The target is a DUF4326 domain-containing protein.

Target sequence: MGKVVNLYKEPYDVYIGRPGKGQTGYFGNPITVGKPCPLCNQTHNLSDTLICYERYLRNRIETDERFRLAVKSLQDKTLGCFCKPKPCHGDVLLTVAGELNDHS

Starting nanobody, numbered sequentially along its chain: EVQLQASGGGLVQPGGSLRLSCAASGITVSILLTSWYRQAPGKQREVVATIFSNGGTEYQDSVEGRFTISRDMAKNTVYLQMNSLKPEDTAVYFCNALALLGRVEDYWGQGTQVTVSS

Computed backbone of the complex, before any changes:
Amino acid sequence: MGKVVNLYKEPYDVYIGRPGKGQTGYFGNPITVGKPCPLCNQTHNLSDTLICYERYLRNRIETDERFRLAVKSLQDKTLGCFCKPKPCHGDVLLTVAGELNDHS
Amino acid sequence: EVQLQASGGGLVQPGGSLRLSCAASGITVSILLTSWYRQAPGKQREVVATIFSNGGTEYQDSVEGRFTISRDMAKNTVYLQMNSLKPEDTAVYFCNALALLGRVEDYWGQGTQVTVSS
Repeated sequence: MGKVVNLYKEPYDVYIGRPGKGQTGYFGNPITVGKPCPLCNQTHNLSDTLICYERYLRNRIETDERFRLAVKSLQDKTLGCFCKPKPCHGDVLLTVAGELNDHS
Repeated sequence: EVQLQASGGGLVQPGGSLRLSCAASGITVSILLTSWYRQAPGKQREVVATIFSNGGTEYQDSVEGRFTISRDMAKNTVYLQMNSLKPEDTAVYFCNALALLGRVEDYWGQGTQVTVSS
């Protein structure tokens, strides 16, 4: 089973943060706590941000087959982000990746 | 520099077979998510077969049972064996590889034409 780690504290396989420092941000969360959400234009606390992120993620999976395959491949990977130990979009990624592998 | 070289296309009669090859250089196929895509004239590019880094495979419903994706680690090559070919399989076929270790990087090979004609 995959896991999400703080990339400053543990080794990781796949970067899931936002763009920067040579990273493309392919799996990054575009929704920022405390700022207007690009999907619904409302300002979110952390839990609402993750709810909206899940909607974003599932829509992208439905409309972008390459992205769906990429998310499916994350199931057995260690994902690196800056957010842990707080809840983060990596937890949503792993949940959805598990679902994709259960339905194949 | 990472490169993908697709080959093996051609003209075949319905019911025939072809094997496509996607030879990789500059990166090891064992760490890639590799897919074969196809694009018929006037249509959107679609994925037909995928092999994951762990060796698992996934196929589009219309080709499952007829196409087989595989890889040869010694030759650093991913193959698509296409059997029982139908006219609707006519398309340009592309190989795509996604590297996930550390950075997420996406690579495409040049297309190879497959024509299944009556």

All structures and binding effects described here were computed, not measured.

## Design 1: F52Y and S53K

The edits F52Y and S53K changed the nanobody's CDR2, where F52 had rested against target K72 and S73, and S53 had hydrogen-bonded to target K77. Predicted affinity decreased sharply, leaving the starting nanobody as the current lead. No reliable binding pose emerged. A lysine facing K77 could be repelled, and the tyrosine hydroxyl might crowd the target helix, but neither edit was tested alone.

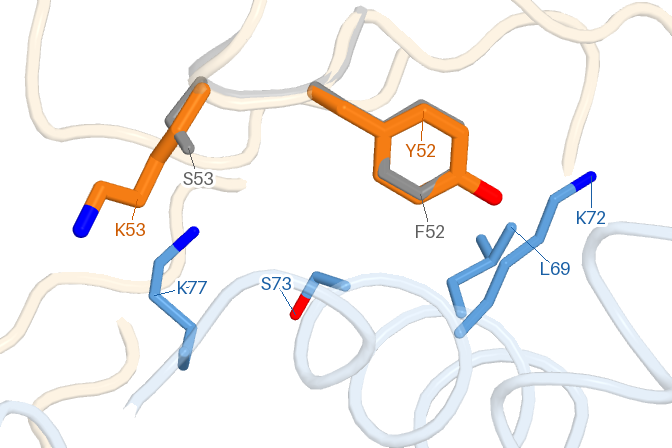
F52Y and S53K laid onto the earlier pose near target L69, K72, S73 and K77, with old side chains gray, new ones orange and target residues blue. The close-ups each come from a single predicted structure, whose polar contacts are dashed; only those that persist from model to model count as bonds in the text.

## Design 2: N54K and G102Y

N54K replaced a residue that grazed target D76, and G102Y replaced a CDR3 glycine that made backbone-to-backbone hydrogen bonds with target D13 and Y15. The pair was predicted to be neutral and was not kept. K54 still only grazed D76. Y102 retained both bonds, packed against target Y12 and added a backbone hydrogen bond to target Q23, so extra contacts did not guarantee a predicted gain.

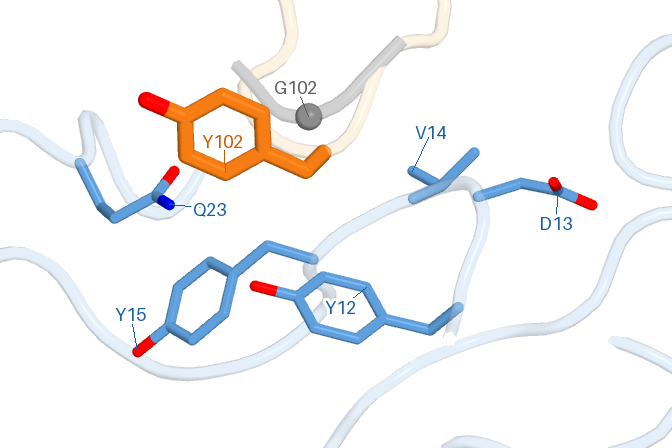
G102Y beside target Y12, D13, Y15 and Q23.

## Design 3: S53D and G102R

S53D altered the serine bonded to target K77, while G102R altered the glycine paired with target D13 and Y15. Together they were predicted to strengthen binding, and this design became the current lead. D53 formed a salt bridge with K77. R102 kept the backbone bond to D13, lost that to Y15 and gained one to target Q23. Placing a negative charge opposite the lysine plausibly helped, although the arginine may share the credit.

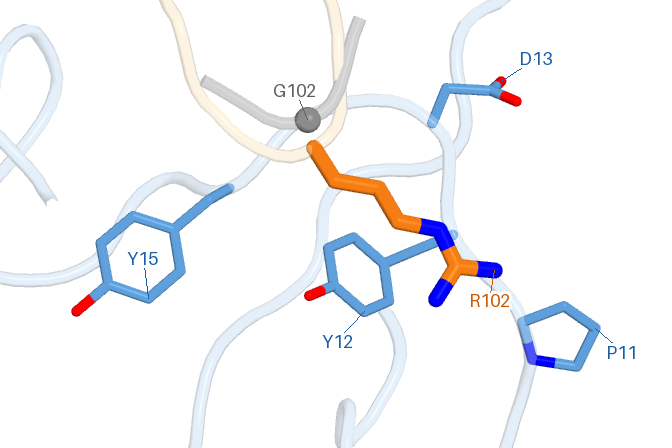
G102R beside target P11, Y12, D13 and Y15.

## Design 4: L33F and R102Y

L33F enlarged a CDR1 residue lying against target L69, and R102Y replaced the arginine whose backbone bonded to target D13 and Q23. This design was expected to be a weaker binder than the current lead and was dropped. F33 reached target A70 as well as L69, but Y102 only skimmed target G22 and Q23. The lost backbone bonds may have outweighed the added packing.

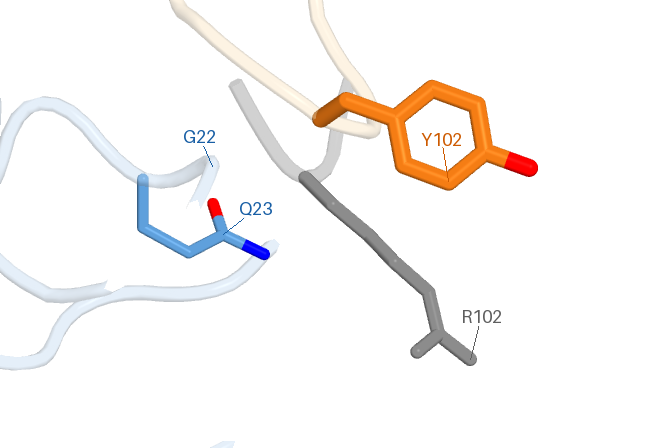
R102Y near target G22 and Q23, with the old binder laid onto the new pose.

## Design 5: D53S and R103L

D53S removed the charge paired with target K77. R103L replaced an arginine that lay against target G22 and Q23 and hydrogen-bonded to the G22 backbone. Predicted affinity decreased, so the current lead stood. S53 made only a hydrogen bond to K77, and L103 retained only the packing on Q23. Either the missing salt bridge or leucine's inability to donate a side-chain hydrogen bond could explain the decline.

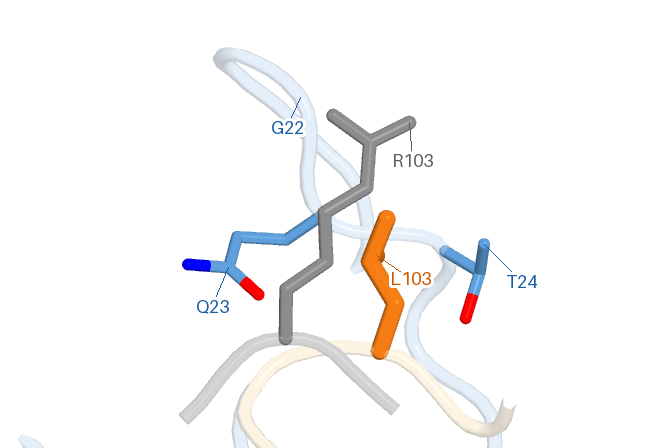
R103L beside target G22, Q23 and T24.

## Design 6: L101V and D106W

L101V shortened a residue in marginal contact with target D13, and D106W replaced the salt-bridge partner of target R66. The combination was predicted to be strongly deleterious and was discarded. The nanobody could not be placed on the target with confidence. Exchanging a small acid for a bulky, uncharged ring beside R66 seemed the likelier cause.

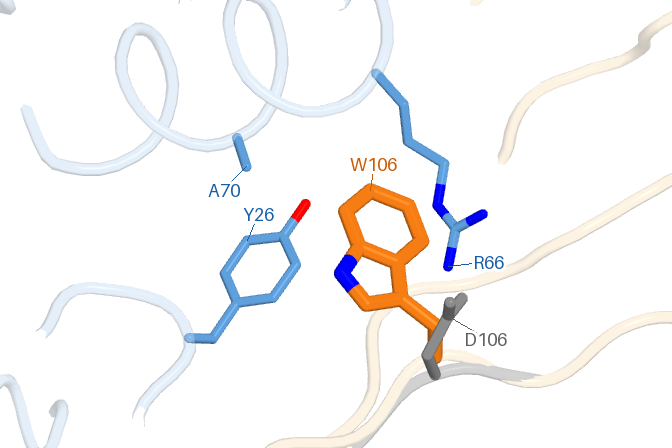
D106W laid onto the earlier pose near target Y26, R66 and A70.

## Design 7: F52W and R102P

F52W enlarged the ring that sat on target L69, K72 and S73 in the current lead. R102P changed the residue bonded through its backbone to target D13 and Q23. These edits were predicted to impair binding severely and were not retained. The pose was uncertain. Proline lacks an amide hydrogen and restricts the backbone, which could disrupt pairing with D13, while tryptophan may have been too large.

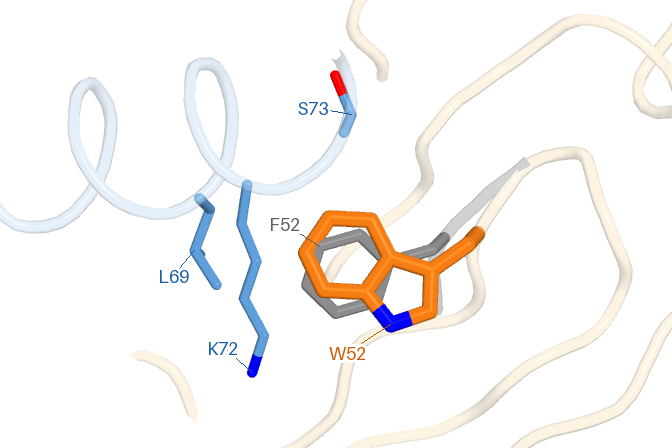
F52W with target L69, K72 and S73.

## Design 8: T50V and R102K

T50V swapped a hydroxyl for a methyl on a residue touching target L69. R102K kept the positive charge at the position bonded to target D13 and Q23. The pair was predicted to weaken binding, and the current lead was unchanged. V50 still touched L69, while K102 kept both backbone bonds and packed against target Y12. The contacts did not explain the decrease.

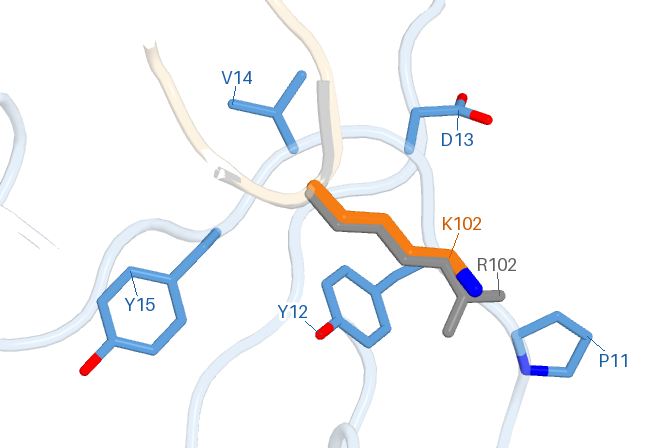
R102K beside target Y12, D13, V14 and Y15.

## Design 9: L33E and F52W

L33E put an acid in place of the leucine against target L69, and F52W expanded the ring on target L69, K72 and S73. A large decrease in predicted affinity followed, and neither edit was kept. No dependable pose was found. Burying a charge against a leucine is generally costly, though the tryptophan, shared with design 7, could also have been responsible.

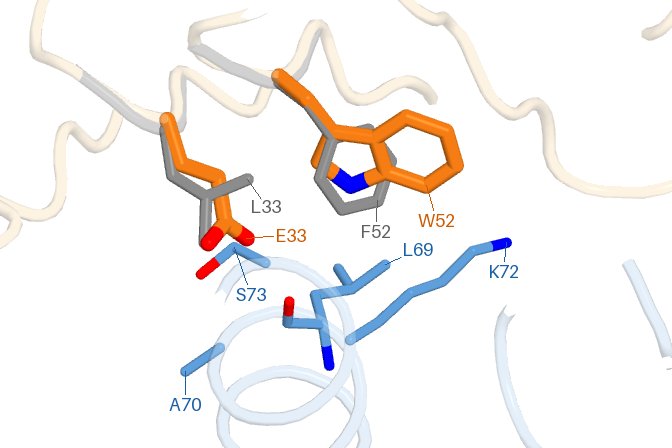
L33E and F52W laid onto the earlier pose near target L69, A70, K72 and S73.

## Design 10: F52L and L100R

F52L removed the aromatic ring from target L69, K72 and S73, while L100R introduced a charge where leucine had met target F27. Expected to be a much weaker binder, this design was set aside. Its position on the target was unresolved. Leucine may have covered the helix less well, and arginine probably suited the nonpolar surface of F27 poorly.

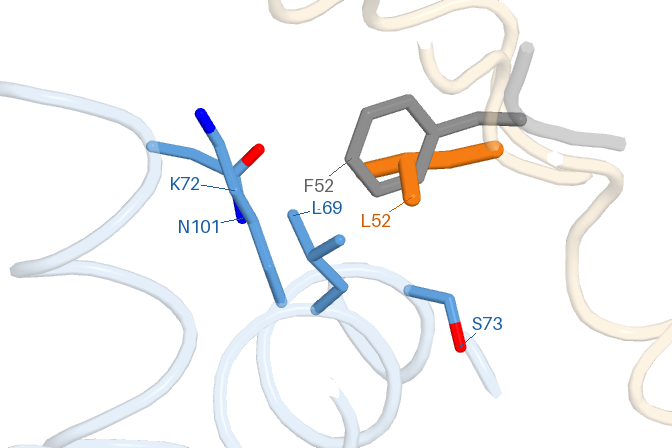
F52L with target L69, K72, S73 and N101.

## Design 11: F52R and L98T

F52R placed a charge at the contact with target L69, K72 and S73. L98T made the residue against target Y26 and A70 smaller and more polar. The edits were predicted to weaken binding greatly, so the current lead remained. Without a trustworthy pose, the cause could only be inferred: two hydrophobic contacts had probably been compromised at once.

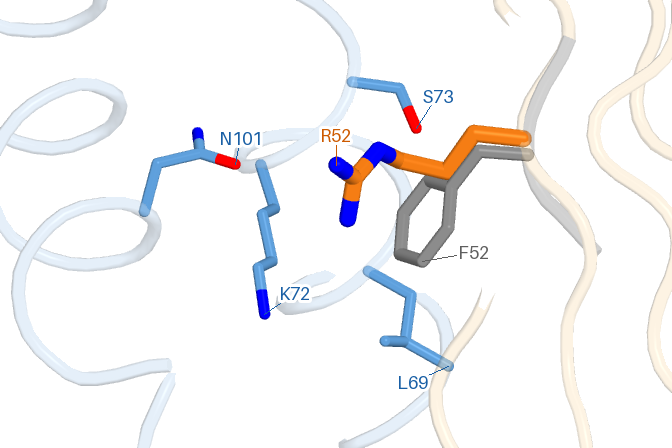
F52R with target L69, K72, S73 and N101.

## Design 12: L100V and L101F

In CDR3, L100V trimmed the leucine on target F27, and L101F enlarged the one that brushed target D13. Predicted affinity increased, and both edits joined the current lead. V100 packed against target V14, whereas F101 had no consistent target contact. Elsewhere, nanobody L32 met target K77, the nanobody V104 backbone hydrogen-bonded to target T24, and nanobody D106 to target Y26, although nanobody R103 lost its packing on target G22. The gain may have come from the loop settling differently.

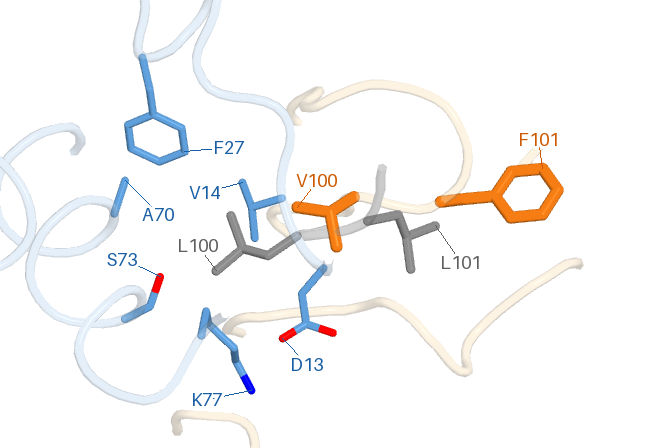
L100V and L101F among target D13, V14, F27 and K77.

## Design 13: D53S and R102G

D53S and R102G restored two starting residues. D53 had formed the salt bridge with target K77, and R102 a backbone bond to target Q23. The reversal was predicted to be deleterious and was not adopted. S53 hydrogen-bonded to K77, G102 paired again with target D13 and Y15, and several packing contacts shifted. This supported the value of the design 3 edits, perhaps through the salt bridge, without separating them.

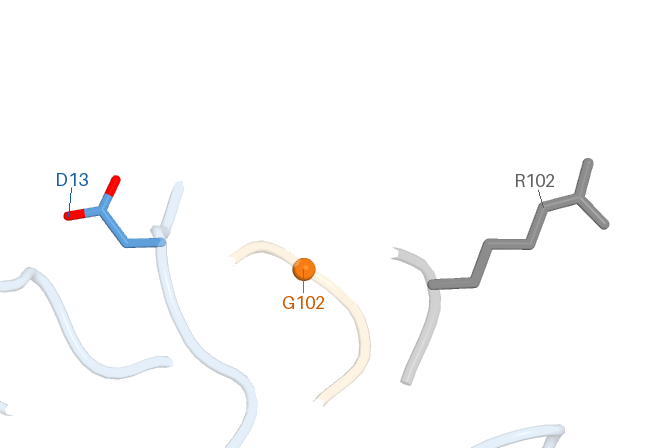
R102G near target D13, with the old binder laid onto the new pose.

## Design 14: L32I and R103Y

L32I reshaped a CDR1 residue touching target V14 and K77, and R103Y replaced the arginine lying along target Q23 and T24. Predicted affinity decreased steeply, and the current lead held. I32 touched target S73 instead, and Y103 scarcely reached target G22 and Q23. Nanobody F52, L98 and V104 also lost contacts with target L69, Y26 and T24, respectively, suggesting a disturbance that spread across the interface.

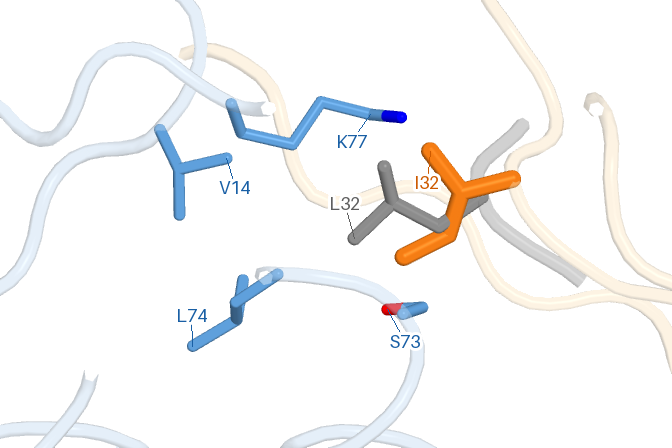
L32I near target V14, S73, L74 and K77.

## Design 15: S35N and R102P

S35N enlarged a residue just within reach of target L69, while R102P replaced the arginine whose backbone bonded to target Q23. The design was expected to be a far weaker binder and was abandoned. As in design 7, no convincing pose formed. The shared proline may have distorted CDR3, although it came with another edit both times.

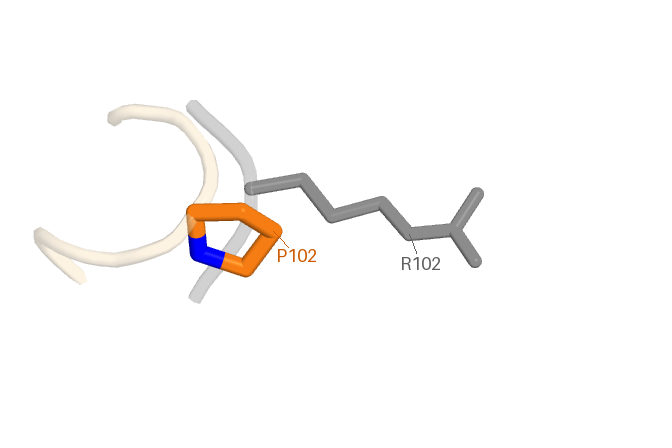
R102P, with no target residue close enough to be drawn.

## Design 16: L33I and V104F

L33I changed the branching of the residue on target L69. V104F replaced a valine that touched target Y26 and F27 and made a backbone bond to target T24. The edits were predicted to improve binding, making this the current lead. I33 now lay against target S73, and F104 against Y26. Nanobody V100 gained target F27 and K77, and nanobody L98 traded Y26 for target R66, while a few other contacts lapsed. Aromatic packing on Y26 may have helped, but so may the wider rearrangement.

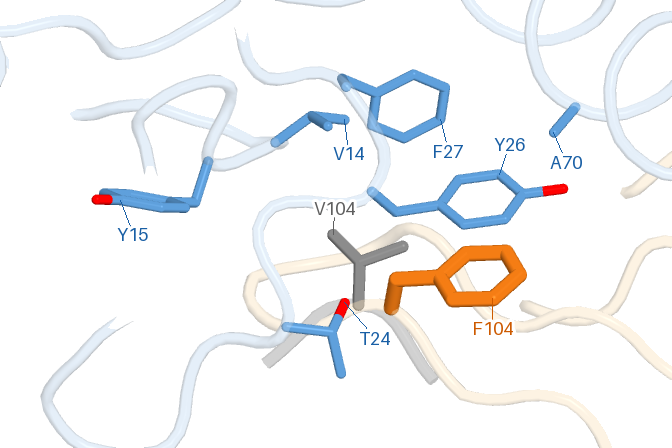
V104F among target Y15, T24, Y26 and F27.

## What the predictions favored

Design 16 was the best overall, carrying L33I, S53D, L100V, L101F, G102R and V104F. Its interface was modelled with confidence, and its predicted affinity was far above that of the starting nanobody.

Final sequence: EVQLQASGGGLVQPGGSLRLSCAASGITVSILITSWYRQAPGKQREVVATIFDNGGTEYQDSVEGRFTISRDMAKNTVYLQMNSLKPEDTAVYFCNALAVFRRFEDYWGQGTQVTVSS

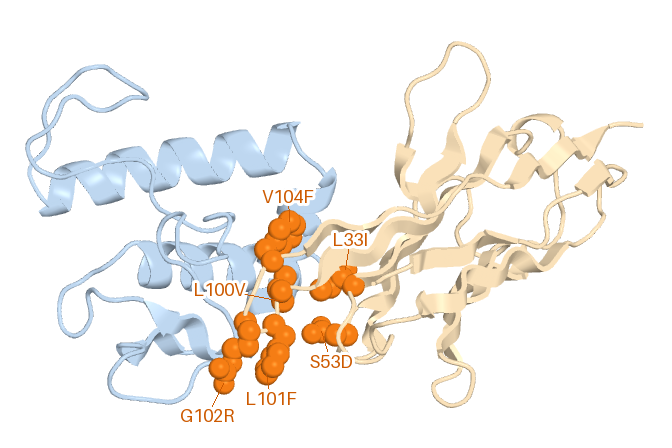
The whole final complex, with the target pale blue, the nanobody pale orange and side chains that differ from the start as orange spheres.

Against the target's helical surface around L69 and S73, the predictions favored uncharged packing from nanobody I33, T50 and F52. Every design that replaced F52 fared far worse, though each carried a second edit. Acidic nanobody residues suited the surrounding positive charges: D53 paired with target K77, E58 with target R68 and K72, and D106 with target R66.

Along the target's loops, the predictions favored hydrophobic CDR3 residues, with V100 on target V14 and F27, F101 beside target D13, and F104 on target Y26. The best designs also had arginines at nanobody positions 102 and 103, hydrogen-bonding to the target loops around D13 and G22.

With the caveat that edits always came in pairs, the predictions argued against proline at nanobody position 102, lysine at 53, charged or polar residues at 33, 98 and 100, and giving up F52, R103 or the salt bridges of D53 and D106.